# A minibinder for an ECF sigma factor from Tissierellia

The surface this binder covers is largely helical, with exposed aromatic rings, a hydrophobic stretch rich in leucines, and charged side chains around them. It belongs to an RNA polymerase sigma-70 factor of the ECF subfamily from Tissierellia, possibly just one domain of the protein. All structures and binding outcomes here are computed predictions, not experimental measurements.

Target sequence: MGDKSLIRGIKKGEQKSLEMLIDKYYNYAFTIVYNITADFIEIEDIEEICADVFISLWNNAHKIDPTYKELKPYIAAIARNVAKNRLKAIKNMNLSLDEEIIFIGNNEVEKKVLNDELSQILNECVSNLEEPDKEIIIRYYFFYEKVKDIAEELNINESTVKTKLFRSREKLKNMVIERGLYGEG

Starting binder: DDFLSKEEFKEINKFFASREGKAEYLLIYLIDDKEELKKLLNKYLSKLPNPKFARKAKDIVDEVLDEEDDDSLDEKAVRIMRKIFDLAADLAR

Predicted starting complex, target first:
Amino acid sequence: MGDKSLIRGIKKGEQKSLEMLIDKYYNYAFTIVYNITADFIEIEDIEEICADVFISLWNNAHKIDPTYKELKPYIAAIARNVAKNRLKAIKNMNLSLDEEIIFIGNNEVEKKVLNDELSQILNECVSNLEEPDKEIIIRYYFFYEKVKDIAEELNINESTVKTKLFRSREKLKNMVIERGLYGEG
Amino acid sequence: DDFLSKEEFKEINKFFASREGKAEYLLIYLIDDKEELKKLLNKYLSKLPNPKFARKAKDIVDEVLDEEDDDSLDEKAVRIMRKIFDLAADLAR
């Protein structure tokens, strides 16, 4: 069943179309939500967030652009928004959401010296980036968002996003080299 | 067969979302040498808990790195990860 037919059915309130969409895209939505939330949320709660993605799609079906040929990018956008909003709702410690999403040094489950140290150093390097460069790096490299989607959400040009990615990547590389984590040429 | 059980799918996602996994893959984004990138990606992917899936993921690395296009190596690395996630989602039942 093609995505255009699913969109039409969902807009008409046909529950079978929603069931088919979930069967087709649940795993895709799960991966997106997991990448954003796994450090903070148990897997059972992640499955609940995934259900919320499809409930949100259903409740906002009238907003789906009728020219869409594929639902995958739309589902990805919803999944990211639902996941990020859930993290904001959980945020009780007055910490930046973006810093918490990458690497939080308060994990008590396992403390391996080399891996914990690497993760802490990399999180510090990313945390030292100025906004909006930090948010752009996080969205692109850790949430796997496309340049187009980042540009749209931040209300800036794609070329600006690309320039900031390039400059911020160079800054990260220099910070990592200064820390001795990545060899020089 | 090639399909992933729900448990295998969750294990694969857990691998990539782990602190060790994210840290190693972040360093991969910073590499400017194609052969070094390929070597580190293959080493990283060899740690996947599912050997058949790891082999398929390594095929994606080869396919993307062999493409002639204008993308930088970090853009290719991100594209590799998107393709690997899509594959896992497609193979899971």

The 93-residue binder meets the target mainly through its helices 1, 2 and 5. Each mutant is compared with the baseline, the best design up to that point.

## Helix 2 and its surroundings

What happens when the binder takes Leu26Tyr, Leu30Tyr and Ala89Leu together? The calculation strongly disfavors this mutant. In helix 2, Leu26 originally packs against the target's Leu122 and Phe142, and Leu30 against its Leu172 and Val176, while Ala89 in helix 5 rests on target Asn27. Larger side chains may crowd these sites, but the mutant has no reliable pose to show which swap matters.

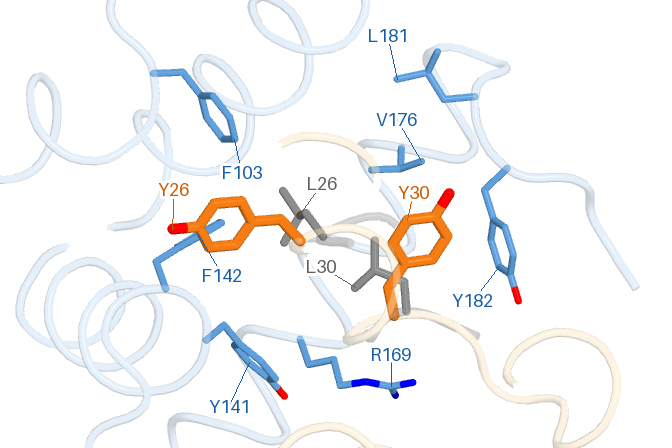
Leu26Tyr and Leu30Tyr, laid onto the baseline pose near target Phe142, Arg169 and Val176, with old side chains gray, new ones orange and target residues blue. In every panel, a dashed line is a polar contact in that particular model; the text goes by what most predictions agree on, which may be fewer bonds.

What about Phe3Lys, in a loop near the binder's N-terminus? It is a poorer predicted binder. Neither side chain touches the target steadily, so direct contacts do not explain the result.

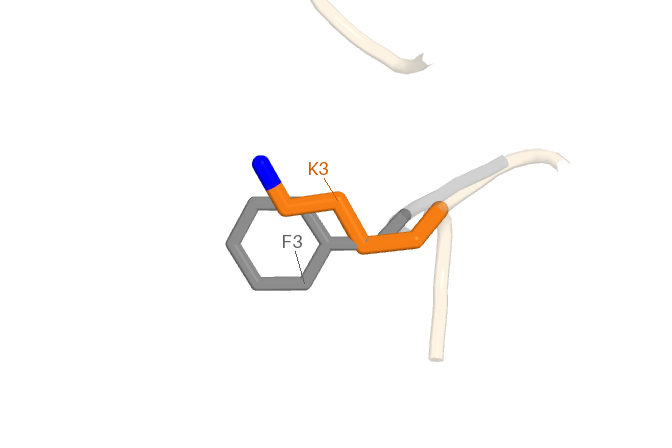
Phe3Lys, with no target residue near enough to draw.

How do Asn13Trp, Arg19His and Val78Tyr fare? They are predicted to destabilize the complex greatly. In the baseline, Asn13 of helix 1 lies against target Phe30 and Tyr34 and hydrogen-bonds to Thr31. Arg19 of helix 2 bonds to the target's Ile104 backbone, and Val78 of helix 5 fits against its Tyr140 and Tyr141. The new rings may be too bulky, though no dependable pose emerges to confirm it.

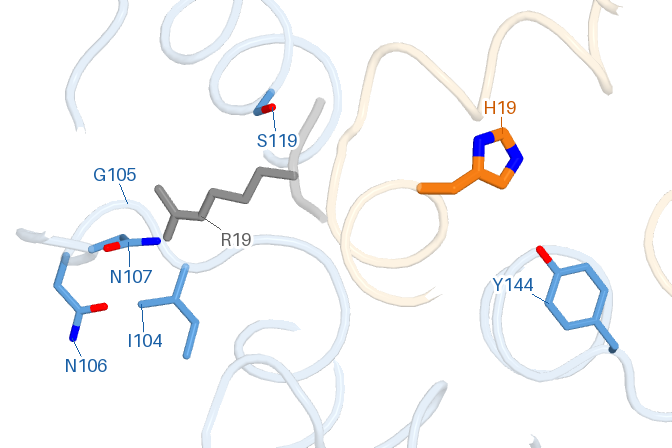
Arg19His, laid onto the baseline pose near target Ile104, Gly105 and Ser119.

## The aromatic contacts

Can Phe9Leu, Tyr29Phe and Asp74Asn improve the fit? The mutant is a much poorer predicted binder. In helix 1, Leu9 keeps target Asn27 but loses the contact with Phe30. Tyr29 of helix 2 and Asp74 of helix 5 both hydrogen-bond to target Tyr141, and their replacements do not. Any of these losses could contribute.

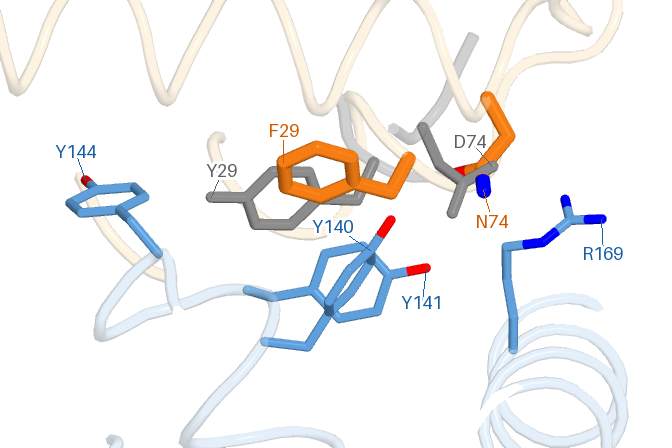
Asp74Asn and Tyr29Phe beside target Tyr140, Tyr141, Tyr144 and Arg169.

And Phe9Tyr on its own? The calculation disfavors it. Tyr9 still packs against target Phe30 and adds hydrogen bonds to Thr31 and the Asn27 backbone. However, the binder's Lys10 and Lys22 lose their salt bridges to target Glu47 and Asp39. Accommodating the hydroxyl may cost more than its bonds repay.

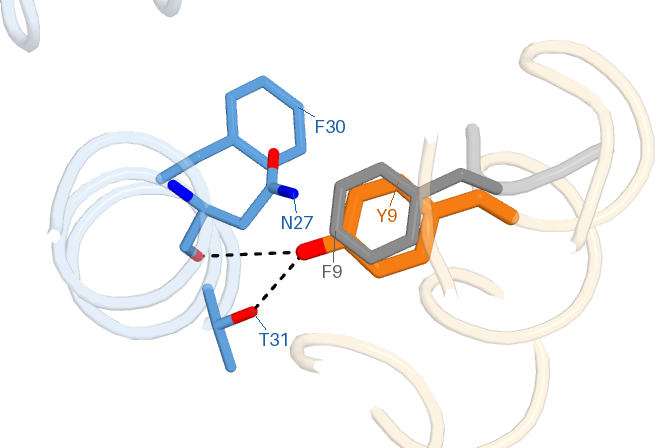
Phe9Tyr with target Asn27, Phe30 and Thr31.

## Where helices 1 and 2 meet

What do Arg19Pro, Gly21Ser and Pro49Lys do? Together they are predicted to stabilize the complex, and this mutant becomes the baseline. Pro19 gives up the arginine's hold on target Ile104 and only grazes that region. Position 21 in helix 2 and position 49 in a loop have no steady target contact before or after. Proline often suits the start of a helix, and serine is less flexible than glycine, so the gain may lie in the binder's own shape. No single swap can take the credit.

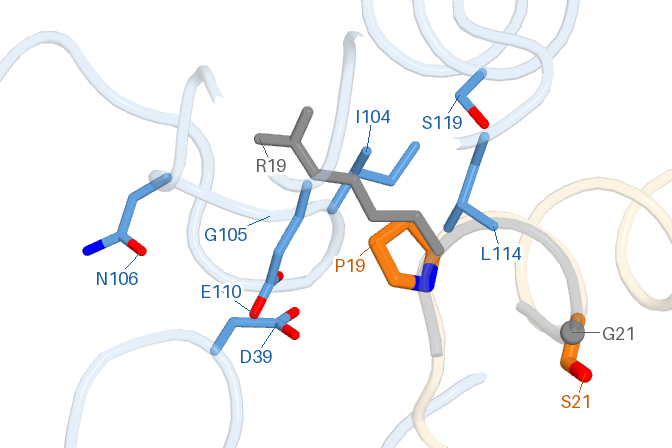
Arg19Pro and Gly21Ser near target Asp39, Ile104, Leu114 and Ser119.

How does this baseline respond to Asn13Phe, Ala17Gly and Tyr29Phe? The mutant is heavily disfavored by the calculation. Phe13 packs against target Thr31 and Tyr34 but cannot make the asparagine's hydrogen bond. Gly17 loses the alanine's contact with Tyr34 and may loosen helix 1. Phe29 again lacks the bond to target Tyr141, so several causes are possible.

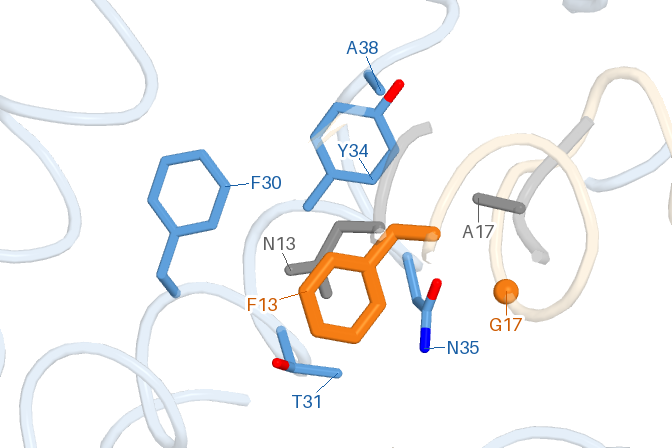
Asn13Phe and Ala17Gly facing target Phe30, Thr31 and Tyr34.

## Along helix 5

Does Asp86Glu make a difference? Predicted binding is essentially unchanged, and the baseline stays. Asp86 forms a salt bridge with target Lys72, whereas the longer glutamate lies against Tyr28. That bridge appears to be replaceable.

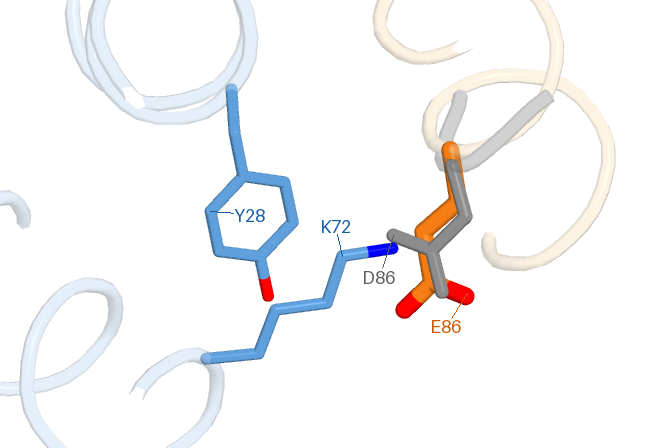
Asp86Glu with target Tyr28 and Lys72.

What follows from Lys14His, Tyr29Phe and Val78Asp? They are predicted to destabilize the complex severely. His14 in helix 1 packs and hydrogen-bonds with target Tyr34, which the lysine only brushes. But Asp78 abandons the valine's packing against target Tyr140 and Tyr141, and Phe29 loses its hydrogen bonds to Tyr141 and Arg169. A carboxylate beside aromatic rings is a plausible liability, though this mutant does not isolate it.

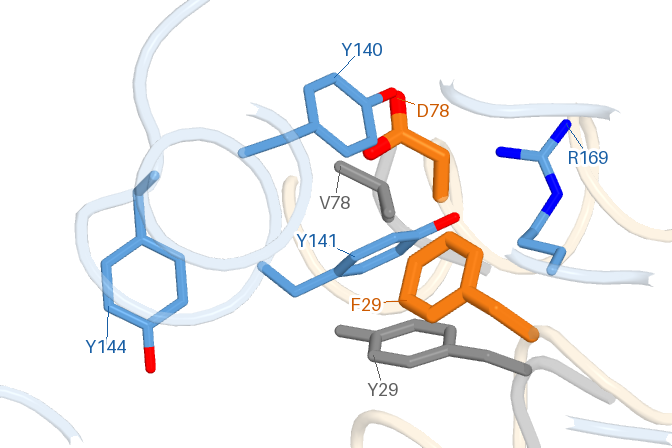
Tyr29Phe and Val78Asp near target Tyr140, Tyr141, Tyr144 and Arg169.

What does Phe85Asp do alone? It makes a far poorer predicted binder. Phe85 packs against target Thr31 and Tyr144, linking regions far apart in sequence. Aspartate scarcely reaches Tyr144, the pose shifts, and the binder's Phe9 and Asn13 come away from target Phe30. The large nonpolar ring probably helps seat the whole binder.

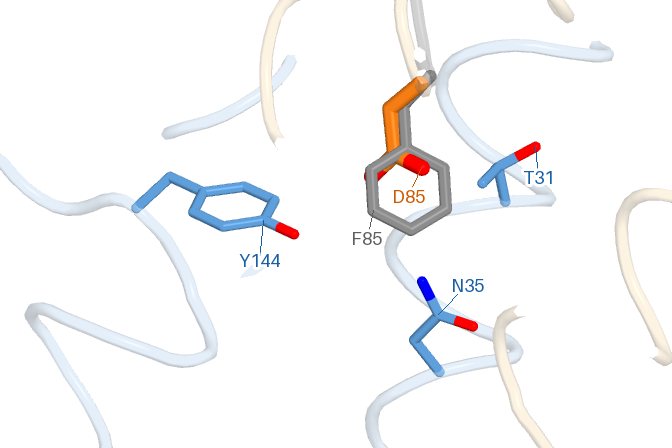
Phe85Asp with target Thr31, Asn35 and Tyr144.

## Helix 2 and its neighbors

Where does Tyr29Ala lead? The calculation favors it, and the swap joins the baseline. Alanine loses the hydrogen bond to the target's Tyr141 backbone, yet still touches Tyr141 and keeps its own backbone bond to Arg169. Farther along the helix, binder Pro19 and Glu20 gain backbone bonds to target Ser119, and Glu20 meets Asp116. A small side chain may let helix 2 settle more comfortably. Phenylalanine, which only appears alongside other swaps, drops the hydroxyl while keeping the bulk.

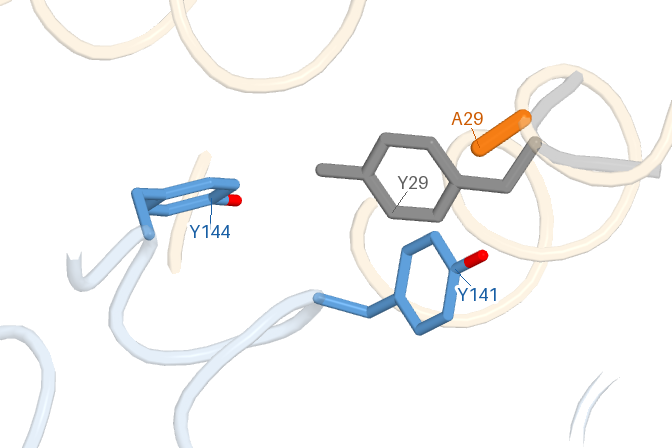
Tyr29Ala beside target Tyr141 and Tyr144.

What is the effect of Glu20Lys, Leu26Phe and Asp74Glu? The trio is predicted to destabilize the complex sharply. Lys20 loses the glutamate's contacts with target Asp116 and nearly all contact with Ser119. Phe26 keeps the leucine's partners and adds target Leu172, while Glu74 packs against Tyr141 and Arg169 without the aspartate's current hydrogen bond to Tyr140. Extra packing need not mean a better fit, and the larger side chains may displace their neighbors.

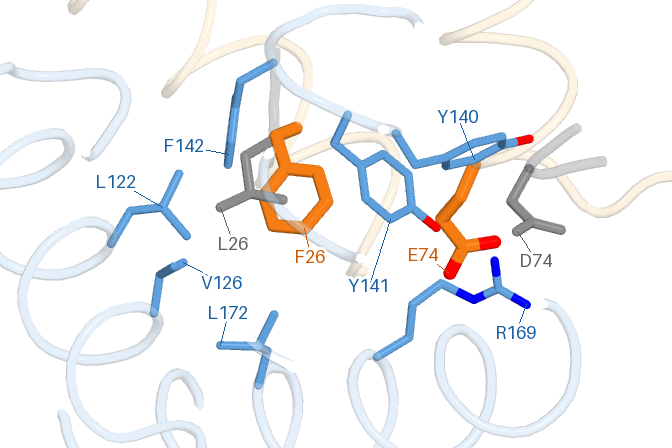
Leu26Phe and Asp74Glu among target Leu122, Tyr140, Tyr141, Phe142, Arg169 and Leu172.

What if Glu20Lys comes with Asn13Leu and Tyr25Ile? The calculation rates the mutant about level with the baseline, which is retained. Leu13 trades the hydrogen bond to target Thr31 for packing against it, and keeps Phe30 and Tyr34. Lys20 again barely reaches Ser119, and Ile25 in helix 2 loses the tyrosine's contacts with target Tyr141 and Tyr144. The swaps may each be mild or may offset one another.

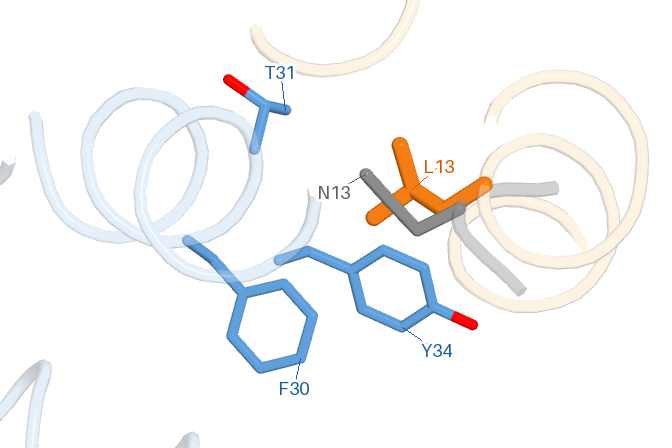
Asn13Leu against target Phe30, Thr31 and Tyr34.

How does Asn13Asp compare? It is a much poorer predicted binder. Of the asparagine's target partners, aspartate keeps only Tyr34. The pose moves, and binder Phe9 leaves target Phe30. Since the leucine mutant manages without the Thr31 hydrogen bond, the likelier problem is a negative charge against this aromatic patch.

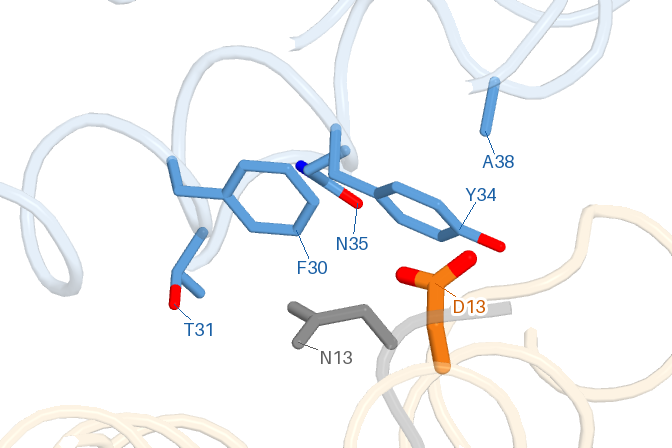
Asn13Asp near target Phe30, Thr31, Tyr34 and Asn35.

What comes of Leu26Met, Ala29Ile and Glu75Tyr? The calculation disfavors them by a wide margin. Met26 and Ile29 keep their predecessors' partners, and Tyr75 in helix 5 packs against target Tyr140, which the glutamate hardly touches. Yet binder Glu20 loses target Asp116 and Ser119, and binder Lys22 loses its bridge to Asp39. Renewed bulk at position 29 may unsettle helix 2, but the other swaps could also be responsible.

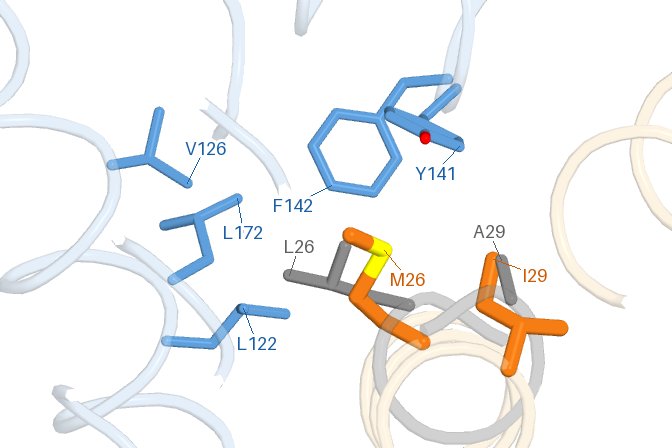
Leu26Met and Ala29Ile near target Leu122, Tyr141, Phe142 and Leu172.

## What this target wants

The best design carries Arg19Pro, Gly21Ser, Pro49Lys and Tyr29Ala. It is a far better predicted binder than the start, with a confidently modelled interface.

Final binder: DDFLSKEEFKEINKFFASPESKAEYLLIALIDDKEELKKLLNKYLSKLKNPKFARKAKDIVDEVLDEEDDDSLDEKAVRIMRKIFDLAADLAR

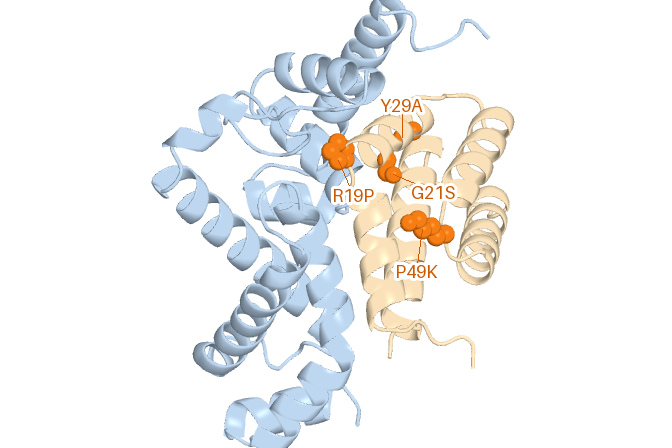
The final complex, with the target pale blue, the binder pale orange and side chains that differ from the start as orange spheres.

The predictions favor phenylalanine at binder positions 9 and 85, against the target's Phe30 and Thr31–Tyr144 surfaces respectively, and a neutral, medium-sized residue at 13. Along helix 2 they favor alanine at 29, beside target Tyr141, and Pro19 in company with Ser21 and Lys49. Leu26, Leu30 and Val78 supply nonpolar packing and seem worth keeping, although they are only tested in combinations. The modelled interface also retains salt bridges from binder Lys10, Lys22 and Asp32 to target Glu47, Asp39 and Arg169/Lys173, while position 86 accepts either acidic residue.

The calculations argue against aspartate at 13 or 85, tyrosine at 9 and lysine at 3, and more tentatively against added bulk at 26, 29, 30 and 78. They favor side chains that fit this target's aromatic and leucine-rich surfaces without disturbing the contacts around them.